The target is an AhpC/TSA family antioxidant protein from Bacteroidota: MKPIKKNLMWLMAVLMMMTMQQTAAAQTADNADPDAKYATELLKVGTAVPAFSLKTPDGKTVKLSDFKGKYLILDFWASWCPDCRKDAPNLVRMYDKFHKRGFEFLGVSFDTDKEAWKKAIKQYGIAYRQVSELKKFHDTDISKAYGVKWIPSMYLIDKDGKVVLGTVVSDKLEALLTELAEGK

The starting binder is a nanobody (VHH): QLQLQESGPGLVKPSETLSLTCTVSGGSVSALLVIWGWIRQPPGKGLEWIGHIFQGRYTRYNPSLENRVTISVDTSKNQFSLKLSSVTAADTAVYYCARGRFSPGGPARLDVRGQGTLVTVSS

In silico complex, binder last:
């Protein structure tokens, strides 16, 4: 990360002057947004998230309360999900970049086969904690409580347990983590 | 269509607080994945970023000004504001409110700006 502070100020000023005529282009890009189709049931920004208590592959319990006072990224995925597999390298890269900056990551898998789940964790080099109910996607309590109708889905949850972002687009999550990390 | 309008006193005495409001119309100050910000242009100089606010609570300020700057949102009036304390003649500038968008892994991108308002700091 080069001297982002000075470059950000310059780029903001240049983009501001250049983009006054391009509002329509920005509007068009927003209309193609996958969240408009696939994130309609996700919890709204500002919502206090429901509690959960789920188990790791080794049977250890992880609860929402374990993350009190920290930013938490929830990554809803499954090893059998092609879009999730395509997106996994991006989540791993974000974890490497942000986990030392006060951002905790927790993967919530909709796998029903524990060995397939563990194999995928290893295959993708997922270093952050993983939990699952080991039930079919639509049979899980957490998918219902969190309004997850599509995977991959991600939440950023603030230090007070409230939704900052719910999205199916991991690039939006990274943009927001970058903003919050730089604001410290 | 989104419009931003600055309002506030055009003349502020040294050591006092400069206070400006931006009224948002054609959109919501609560919109997702946007920032609401202030920039200024002192006479004969380039644009200077002052700061911005996300979701009414997550602020980032220019380090050179951060001890004197407060940006806040009033959702009931669909407005956001700037307070800059302890002003001197160096704070004389045209002040603009603006909306920006996040870009993945990169700097925020401004896409709408107000017309600007001149604030003079003078006895």
């Amino acid at each position: 990360m080069k001297p982002i502070k000075k470059n950000l100020m310059w780029l903001m000023a240049v983009l501001m002057m250049m983009t006054m005529q391009q509002t329509a282009a920005a509007q068009t890009a927003d209309n193609a947004d996958p969240d408009a189709k696939y994130a309609t049931e996700l919890l709204k920004v500002g919502t206090a998230v429901p509690a959960f208590s789920l188990k790791t592959p080794d049977g250890k319990t992880v609860k929402l309360s374990d993350f009190k006072g920290k930013y938490l990224i929830l990554d809803f995925w499954a090893s059998w999900c092609p879009d999730c597999r395509k997106d996994a390298p991006n989540l791993v890269r974000m974890y490497d970049k942000f986990h030392k900056r006060g951002f905790e990551f927790l993967g919530v898998s909709f796998d029903t086969d524990k060995e397939a789940w563990k194999k995928a964790i290893k295959q993708y080099g997922i270093a952050y904690r993983q939990v699952s109910e080991l039930k079919k996607f639509h049979d899980t309590d957490i998918s219902k409580a969190y309004g997850v109708k599509w995977i991959p889905s991600m939440y950023l949850i603030d230090k007070d347990g409230k939704v900052v972002l719910g999205t199916v687009v991991s690039d939006k999550l990274e943009a927001l983590l970058t903003e919050l990390a730089e604001g410290k | 269509q989104l419009q931003l309008q600055e309002s506030g006193p055009g003349l502020v005495k040294p050591s006092e607080t400069l206070s400006l409001t931006c009224t948002v119309s054609g959109g919501s100050v609560s919109a997702l994945l946007v920032i609401w910000g202030w920039i200024r242009q002192p006479p004969g100089k380039g644009l200077e970023w002052i700061g911005h606010i996300f979701q009414g609570r997550y602020t980032r300020y220019n380090p050179s000004l951060e001890n004197r700057v407060t940006i806040s949102v009033d959702t009931s009036k669909n407005q956001f504001s700037l307070k800059l304390s302890s002003v001197t003649a160096a704070d004389t500038a045209v002040y603009y409110c603006a909306r920006g968008r996040f870009s993945p892994g990169g700097p925020a991108r401004l896409d709408v700006r107000g017309q600007g308002t001149l604030v003079t700091v003078s006895s």

The site centers on a target helix carrying Lys172, Ala175, Leu176, Glu179 and Leu180, beside strand residues Asp158, Val164 and Leu165. All three binder CDR loops reach it, while CDR3 and the framework also touch the target's N-terminal segment.

Structures and binding effects here are all computed, so each is a prediction rather than a measurement. Numbering is sequential along each chain. Mutations are always in the binder and are made on the running best, initially the starting design.

## Design 1: Tyr58 to Asn

Tyr58 in CDR2 hydrogen-bonds to target Asp158 and rests against Val164 and Leu180. Tyr58 to Asn in the binder: predicted to bind more poorly than the running best. No reliable pose emerges; a small amide probably cannot cover that hydrophobic patch.

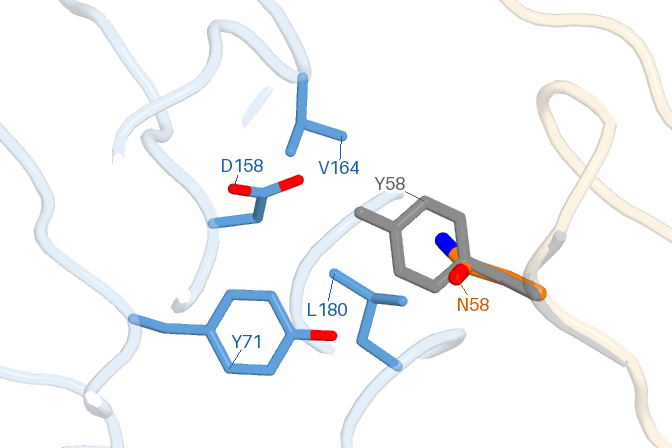
Tyr58 (gray) to Asn (orange), overlaid on the earlier pose, with target Tyr71, Asp158, Val164 and Leu180 in blue. Only one of the repeated predictions is pictured each time, with dashes for its possible hydrogen bonds; only those that persist from model to model count as bonds in the text.

## Design 2: Tyr58 to Asp

The same ring, spanning target Asp158, Val164 and Leu180, becomes an acid. After Tyr58 to Asp, the binder is expected to bind more loosely. Its placement is uncertain. Lost packing and repulsion from target Asp158 are plausible causes.

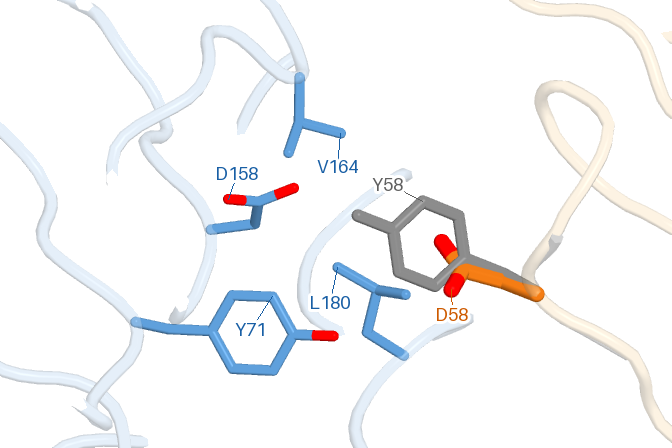
Tyr58 to Asp on the earlier pose, with target Tyr71, Asp158, Val164 and Leu180.

## Design 3: Asp111 to His

Asp111 in CDR3 only grazes target Thr23 and Ala26. Quick pass on Asp111 to His: predicted to hurt binding. The complex has no dependable pose, which such faint original contacts do not explain.

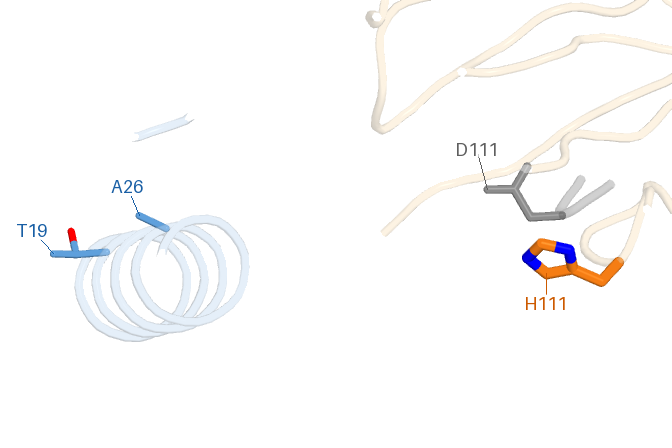
Asp111 to His, with target Thr19 and Ala26.

## Design 4: Pro107 to Leu

Pro107 in CDR3 makes no lasting target contact. Leu here gives a poorer predicted binder than the running best, with no settled pose. Proline's rigid ring may help shape the loop.

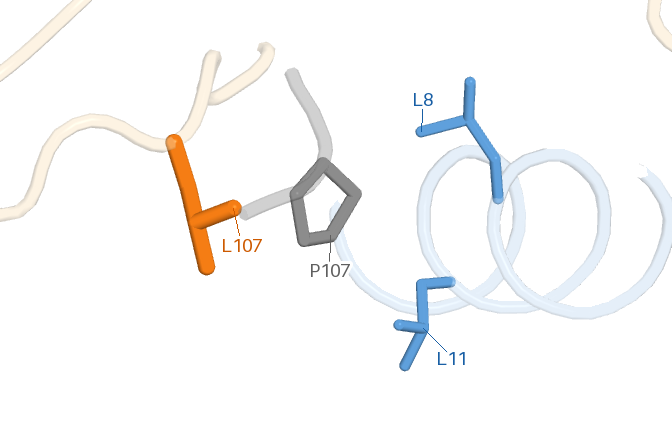
Pro107 to Leu on the earlier pose, with target Leu8 and Leu11.

## Design 5: Pro107 to Gln

The same proline, without a steady target partner, becomes polar. After Pro107 to Gln, modeled binding is looser, and the pose is again uncertain. With both hydrophobic and polar replacements disfavored, losing proline's backbone constraint is the likelier cause.

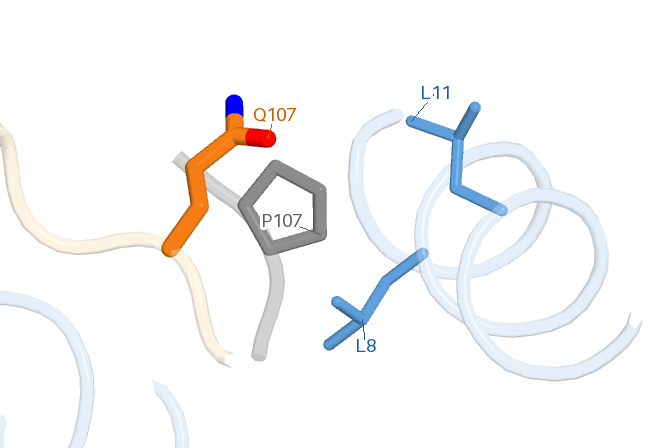
Pro107 to Gln on the earlier pose, with target Leu8 and Leu11.

## Design 6: Leu33 to Glu, Tyr58 to Ile

Leu33 in CDR1 lies against target Leu165 and Lys172; binder Tyr58 meets target Asp158, Val164 and Leu180. Quick pass on the pair: expected to hurt binding. No trustworthy pose results. Charge beside a hydrophobic surface or loss of the ring could be responsible, but their effects are not separated.

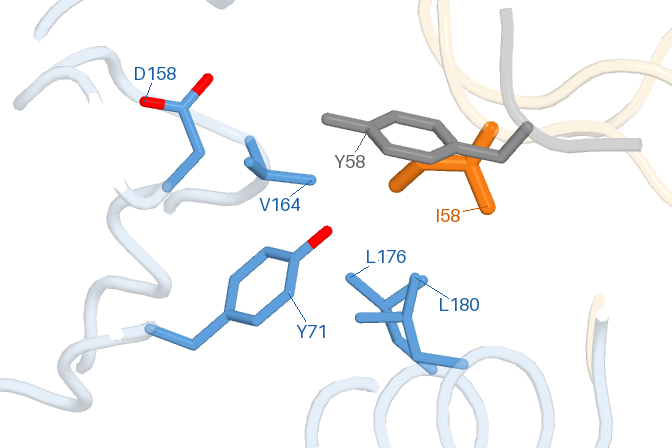
Tyr58 to Ile, with target Tyr71, Asp158, Val164, Leu176 and Leu180.

## Design 7: Asp111 to Gly

This removes the side chain that brushes target Thr23 and Ala26. Asp111 to Gly in the binder: predicted to be weaker than the running best. The pose is unresolved. Since His also falls short, Asp may support CDR3's own conformation.

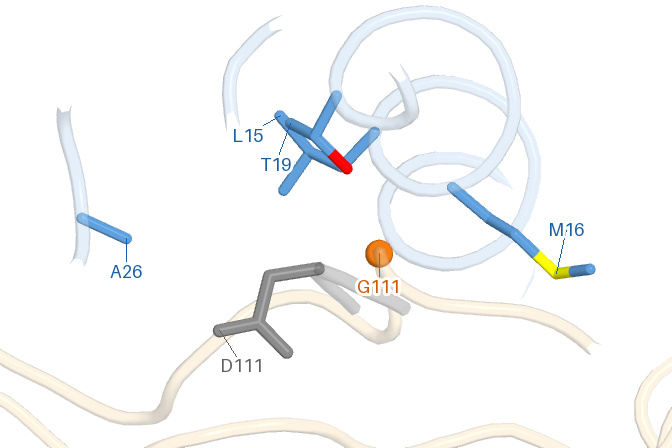
Asp111 to Gly on the earlier pose, with target Leu15, Met16, Thr19 and Ala26.

## Design 8: Arg109 to Gly

Arg109 in CDR3 leans on target Thr19. After Arg109 to Gly, the binder is predicted to hold more loosely and cannot be placed reliably. Glycine offers no side chain for packing and may make the loop too flexible.

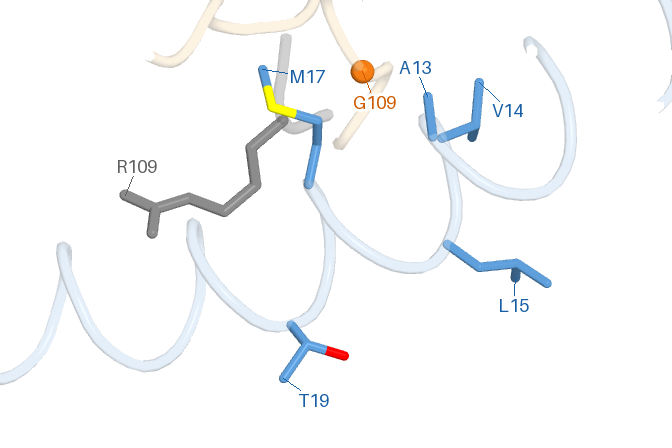
Arg109 to Gly, with target Ala13, Val14, Leu15, Met17 and Thr19.

## Design 9: Leu110 to Phe

Leu110 in CDR3 contacts target Met12. Quick pass on Leu110 to Phe: computed binding suffers. No clear pose forms, perhaps because the larger, rigid ring fits poorly in leucine's space.

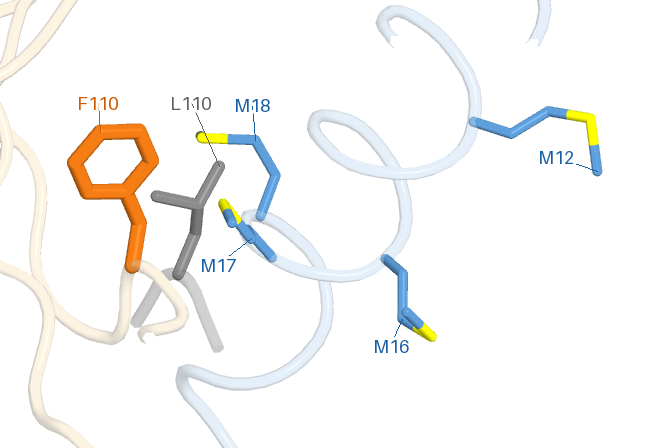
Leu110 to Phe, with target Met12, Met16, Met17 and Met18.

## Design 10: Tyr58 to Phe

Tyr58, which hydrogen-bonds to target Asp158 and covers Val164 and Leu180, gives up its hydroxyl. Tyr58 to Phe in the binder: predicted to bind better than the running best, and carried forward.

The pose shifts and the ring keeps both hydrophobic contacts. Its hydrogen bond disappears, as does the salt bridge from binder Arg57 to target Asp160. Alongside the Asn and Asp results, this suggests that nonpolar coverage matters more here than polar bonding, which must compete with water.

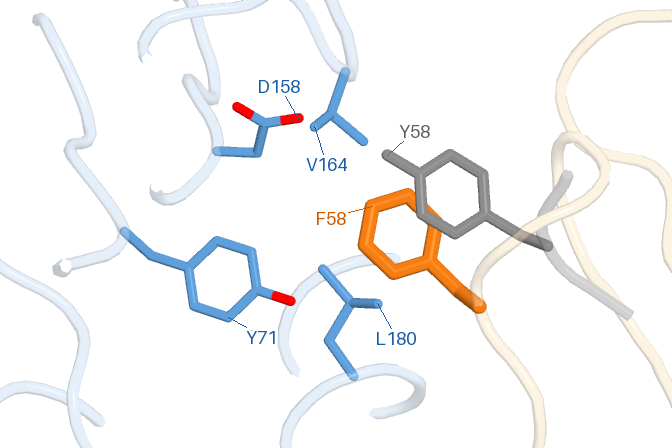
Tyr58 to Phe, with target Tyr71, Asp158, Val164 and Leu180.

## Design 11: Phe54 to Leu

Phe54 in CDR2 presses against target Leu176. After Phe54 to Leu, the binder is predicted to bind much more tightly and becomes the running best.

Leu54 only skims target Leu176 and Glu179, but the pose shifts and binder Leu33 gains contact with target Leu176. The smaller side chain may let its neighbors settle more closely onto the helix.

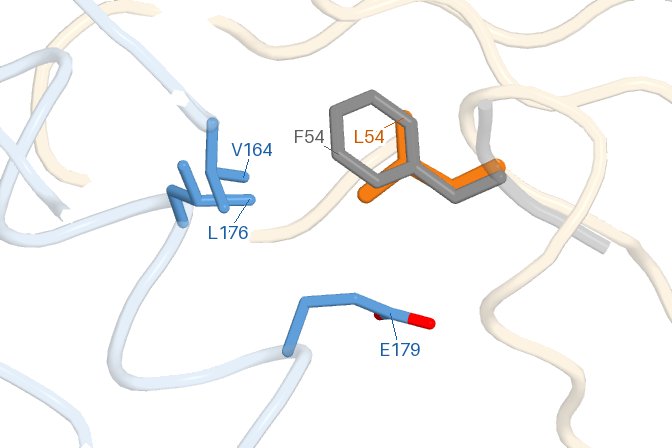
Phe54 to Leu, with target Val164, Leu176 and Glu179.

## Design 12: Phe102 to Trp, Gly105 to Tyr

In CDR3, Phe102 now sits against target Ala175 and Glu179, and binder Gly105 shares a backbone-to-backbone hydrogen bond with target Asp171. Quick pass on both mutations: predicted to hurt binding badly. There is no convincing pose. Added bulk may crowd the helix, though neither mutation can be blamed alone.

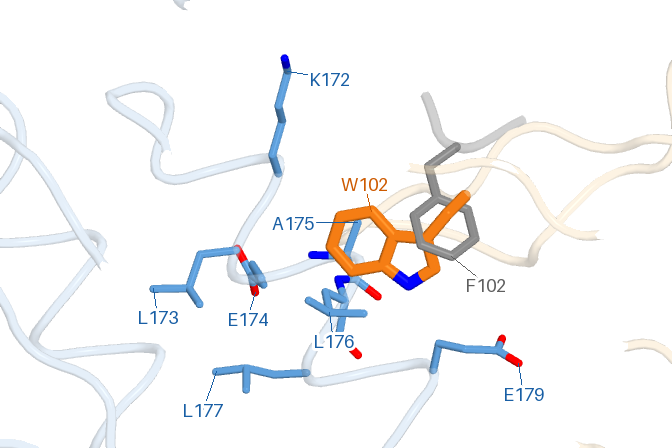
Phe102 to Trp on the earlier pose, with target residues including Ala175, Leu176 and Glu179.

## Design 13: Tyr61 to Ala, Gly106 to Tyr

Tyr61 in CDR2 has no consistent target contact, and Gly106 in CDR3 just reaches target Ala175. These mutations in the binder: weaker expected binding than the running best. The pose shifts, with neither new residue steadily engaging the target. The contacts leave the cause unclear.

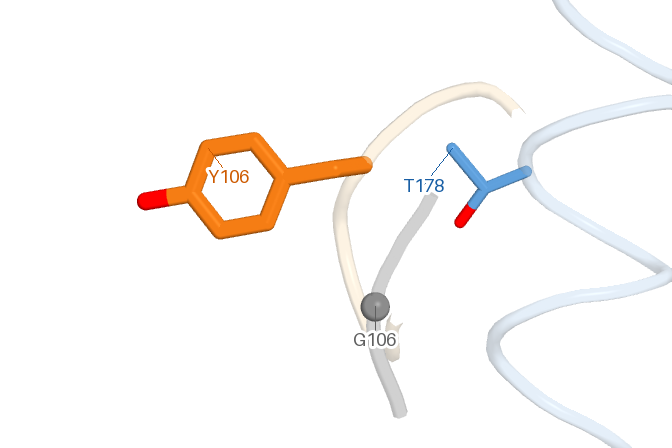
Gly106 to Tyr, with the earlier binder overlaid on the new pose and target Thr178 drawn.

## Design 14: Leu33 to Trp, Tyr61 to Gln

Leu33 nestles against target Leu165, Lys172 and Leu176, while binder Tyr61 lacks a regular target partner. After both mutations, predicted binding is far looser. Trp33 touches the same residues in a shifted pose, and Gln61 remains unengaged. The bulky indole may wedge the surfaces apart, but losing Tyr61 could also contribute.

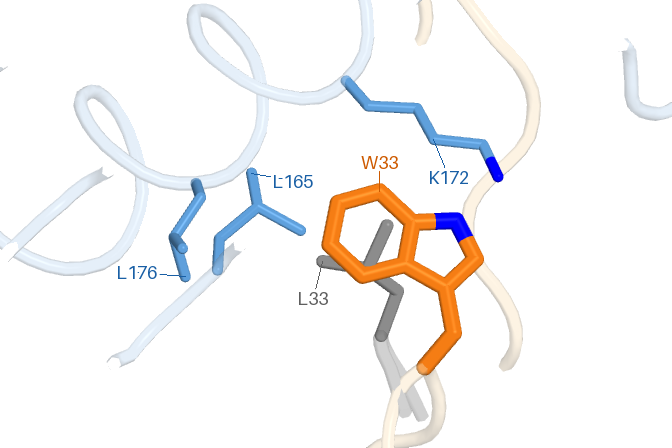
Leu33 to Trp, with target Leu165, Lys172 and Leu176.

## Design 15: Gly105 to Phe

Gly105, whose backbone bonds to that of target Asp171, now changes alone. Quick pass on Gly105 to Phe: predicted to weaken binding. The binder takes a different pose in which Phe105 has no stable target contact. Glycine's small size and backbone freedom probably allow the loop's close approach.

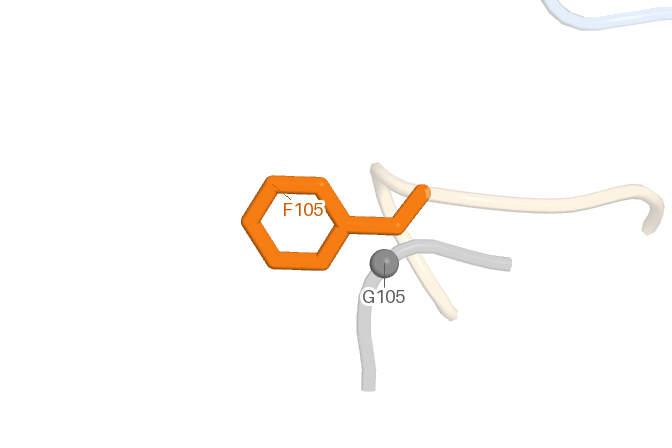
Gly105 to Phe, with the earlier binder overlaid on the new pose and no target residue near enough to draw.

## Design 16: Arg60 to His

Arg60 in CDR2 forms a salt bridge with target Glu179 and lies along Glu182 and Gly183. Arg60 to His in the binder: predicted to be far poorer than the running best.

In a shifted pose, His60 keeps the packing and hydrogen-bonds to the backbone of target Glu182, but the salt bridge is gone. Shorter and mostly neutral, histidine apparently cannot replace arginine's reach and charge.

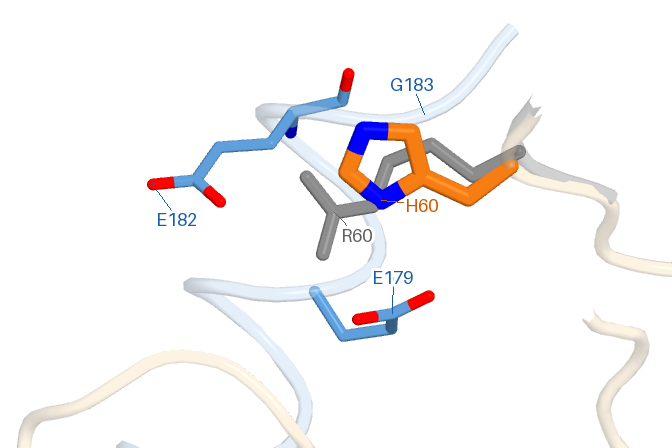
Arg60 to His, with target Glu179, Glu182 and Gly183.

## Design 17: Ile35 to Leu, Phe102 to Leu

Ile35 in CDR1 has no persistent target contact; binder Phe102 rests on target Ala175 and Glu179. After both change to Leu, the binder is expected to bind tighter, and the pair is kept.

The pose shifts. Leu35 reaches target Glu179, binder Leu102 adds target Leu176 to the old contacts, and binder Pro104 gains target Glu174. The leucines may follow the helix surface better, though neither is tested alone.

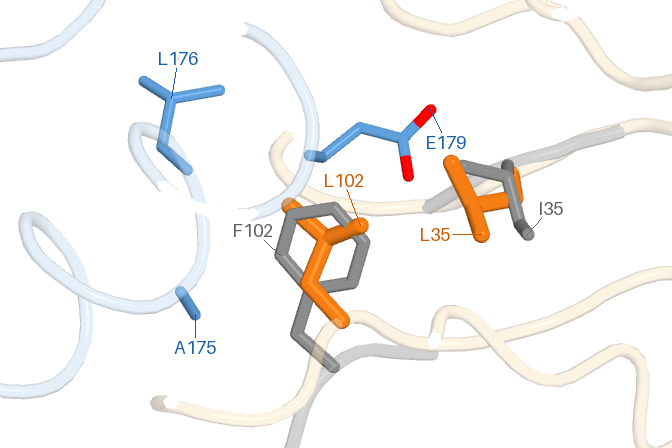
Ile35 to Leu and Phe102 to Leu, with the earlier binder overlaid on the new pose beside target Ala175, Leu176 and Glu179.

## Overall best

The best design combines Ile35 to Leu, Phe54 to Leu, Tyr58 to Phe and Phe102 to Leu. It is predicted to bind far better than the start, with a confidently modeled interface.

Its sequence is: QLQLQESGPGLVKPSETLSLTCTVSGGSVSALLVLWGWIRQPPGKGLEWIGHILQGRFTRYNPSLENRVTISVDTSKNQFSLKLSSVTAADTAVYYCARGRLSPGGPARLDVRGQGTLVTVSS

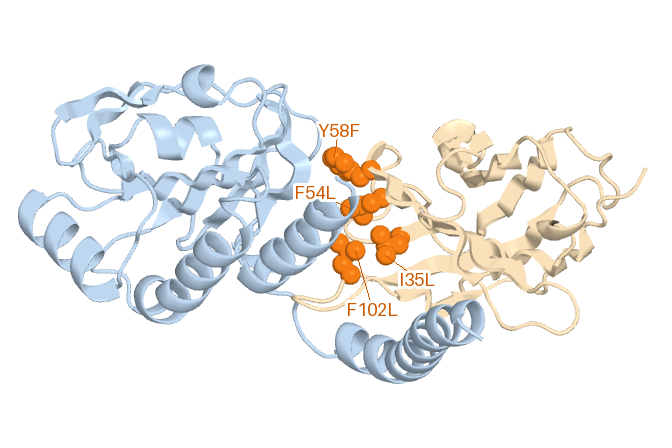
The whole final complex, with the target pale blue, the binder pale orange and side chains that differ from the start as orange spheres.

## What the target favors

The predictions favor moderately sized hydrophobic side chains along the target helix. Binder Leu33 and Leu102 share target Leu176, and position 54 does much better with Leu than Phe despite little direct contact. Position 58 prefers a nonpolar ring, which covers target Tyr71, Val164 and Leu180.

Polar contacts border this patch. The best supported is the salt bridge from binder Arg60 to target Glu179, which appears to need a long, positive side chain. Binder His52, Gln55 and Arg57 bond to target Glu179, the Val164 backbone and Asp158 respectively, although no mutation tests them.

In CDR3, the predictions favor keeping Gly105, whose backbone bonds to target Thr178 in the best design, along with Pro107, Arg109, Leu110 and Asp111, even where direct contact is sparse. They disfavor small polar residues at binder position 58 and aromatic bulk at 105. Paired mutations also caution, less conclusively, against Glu or Trp at 33, Trp at 102, Tyr at 106 and replacing Tyr61.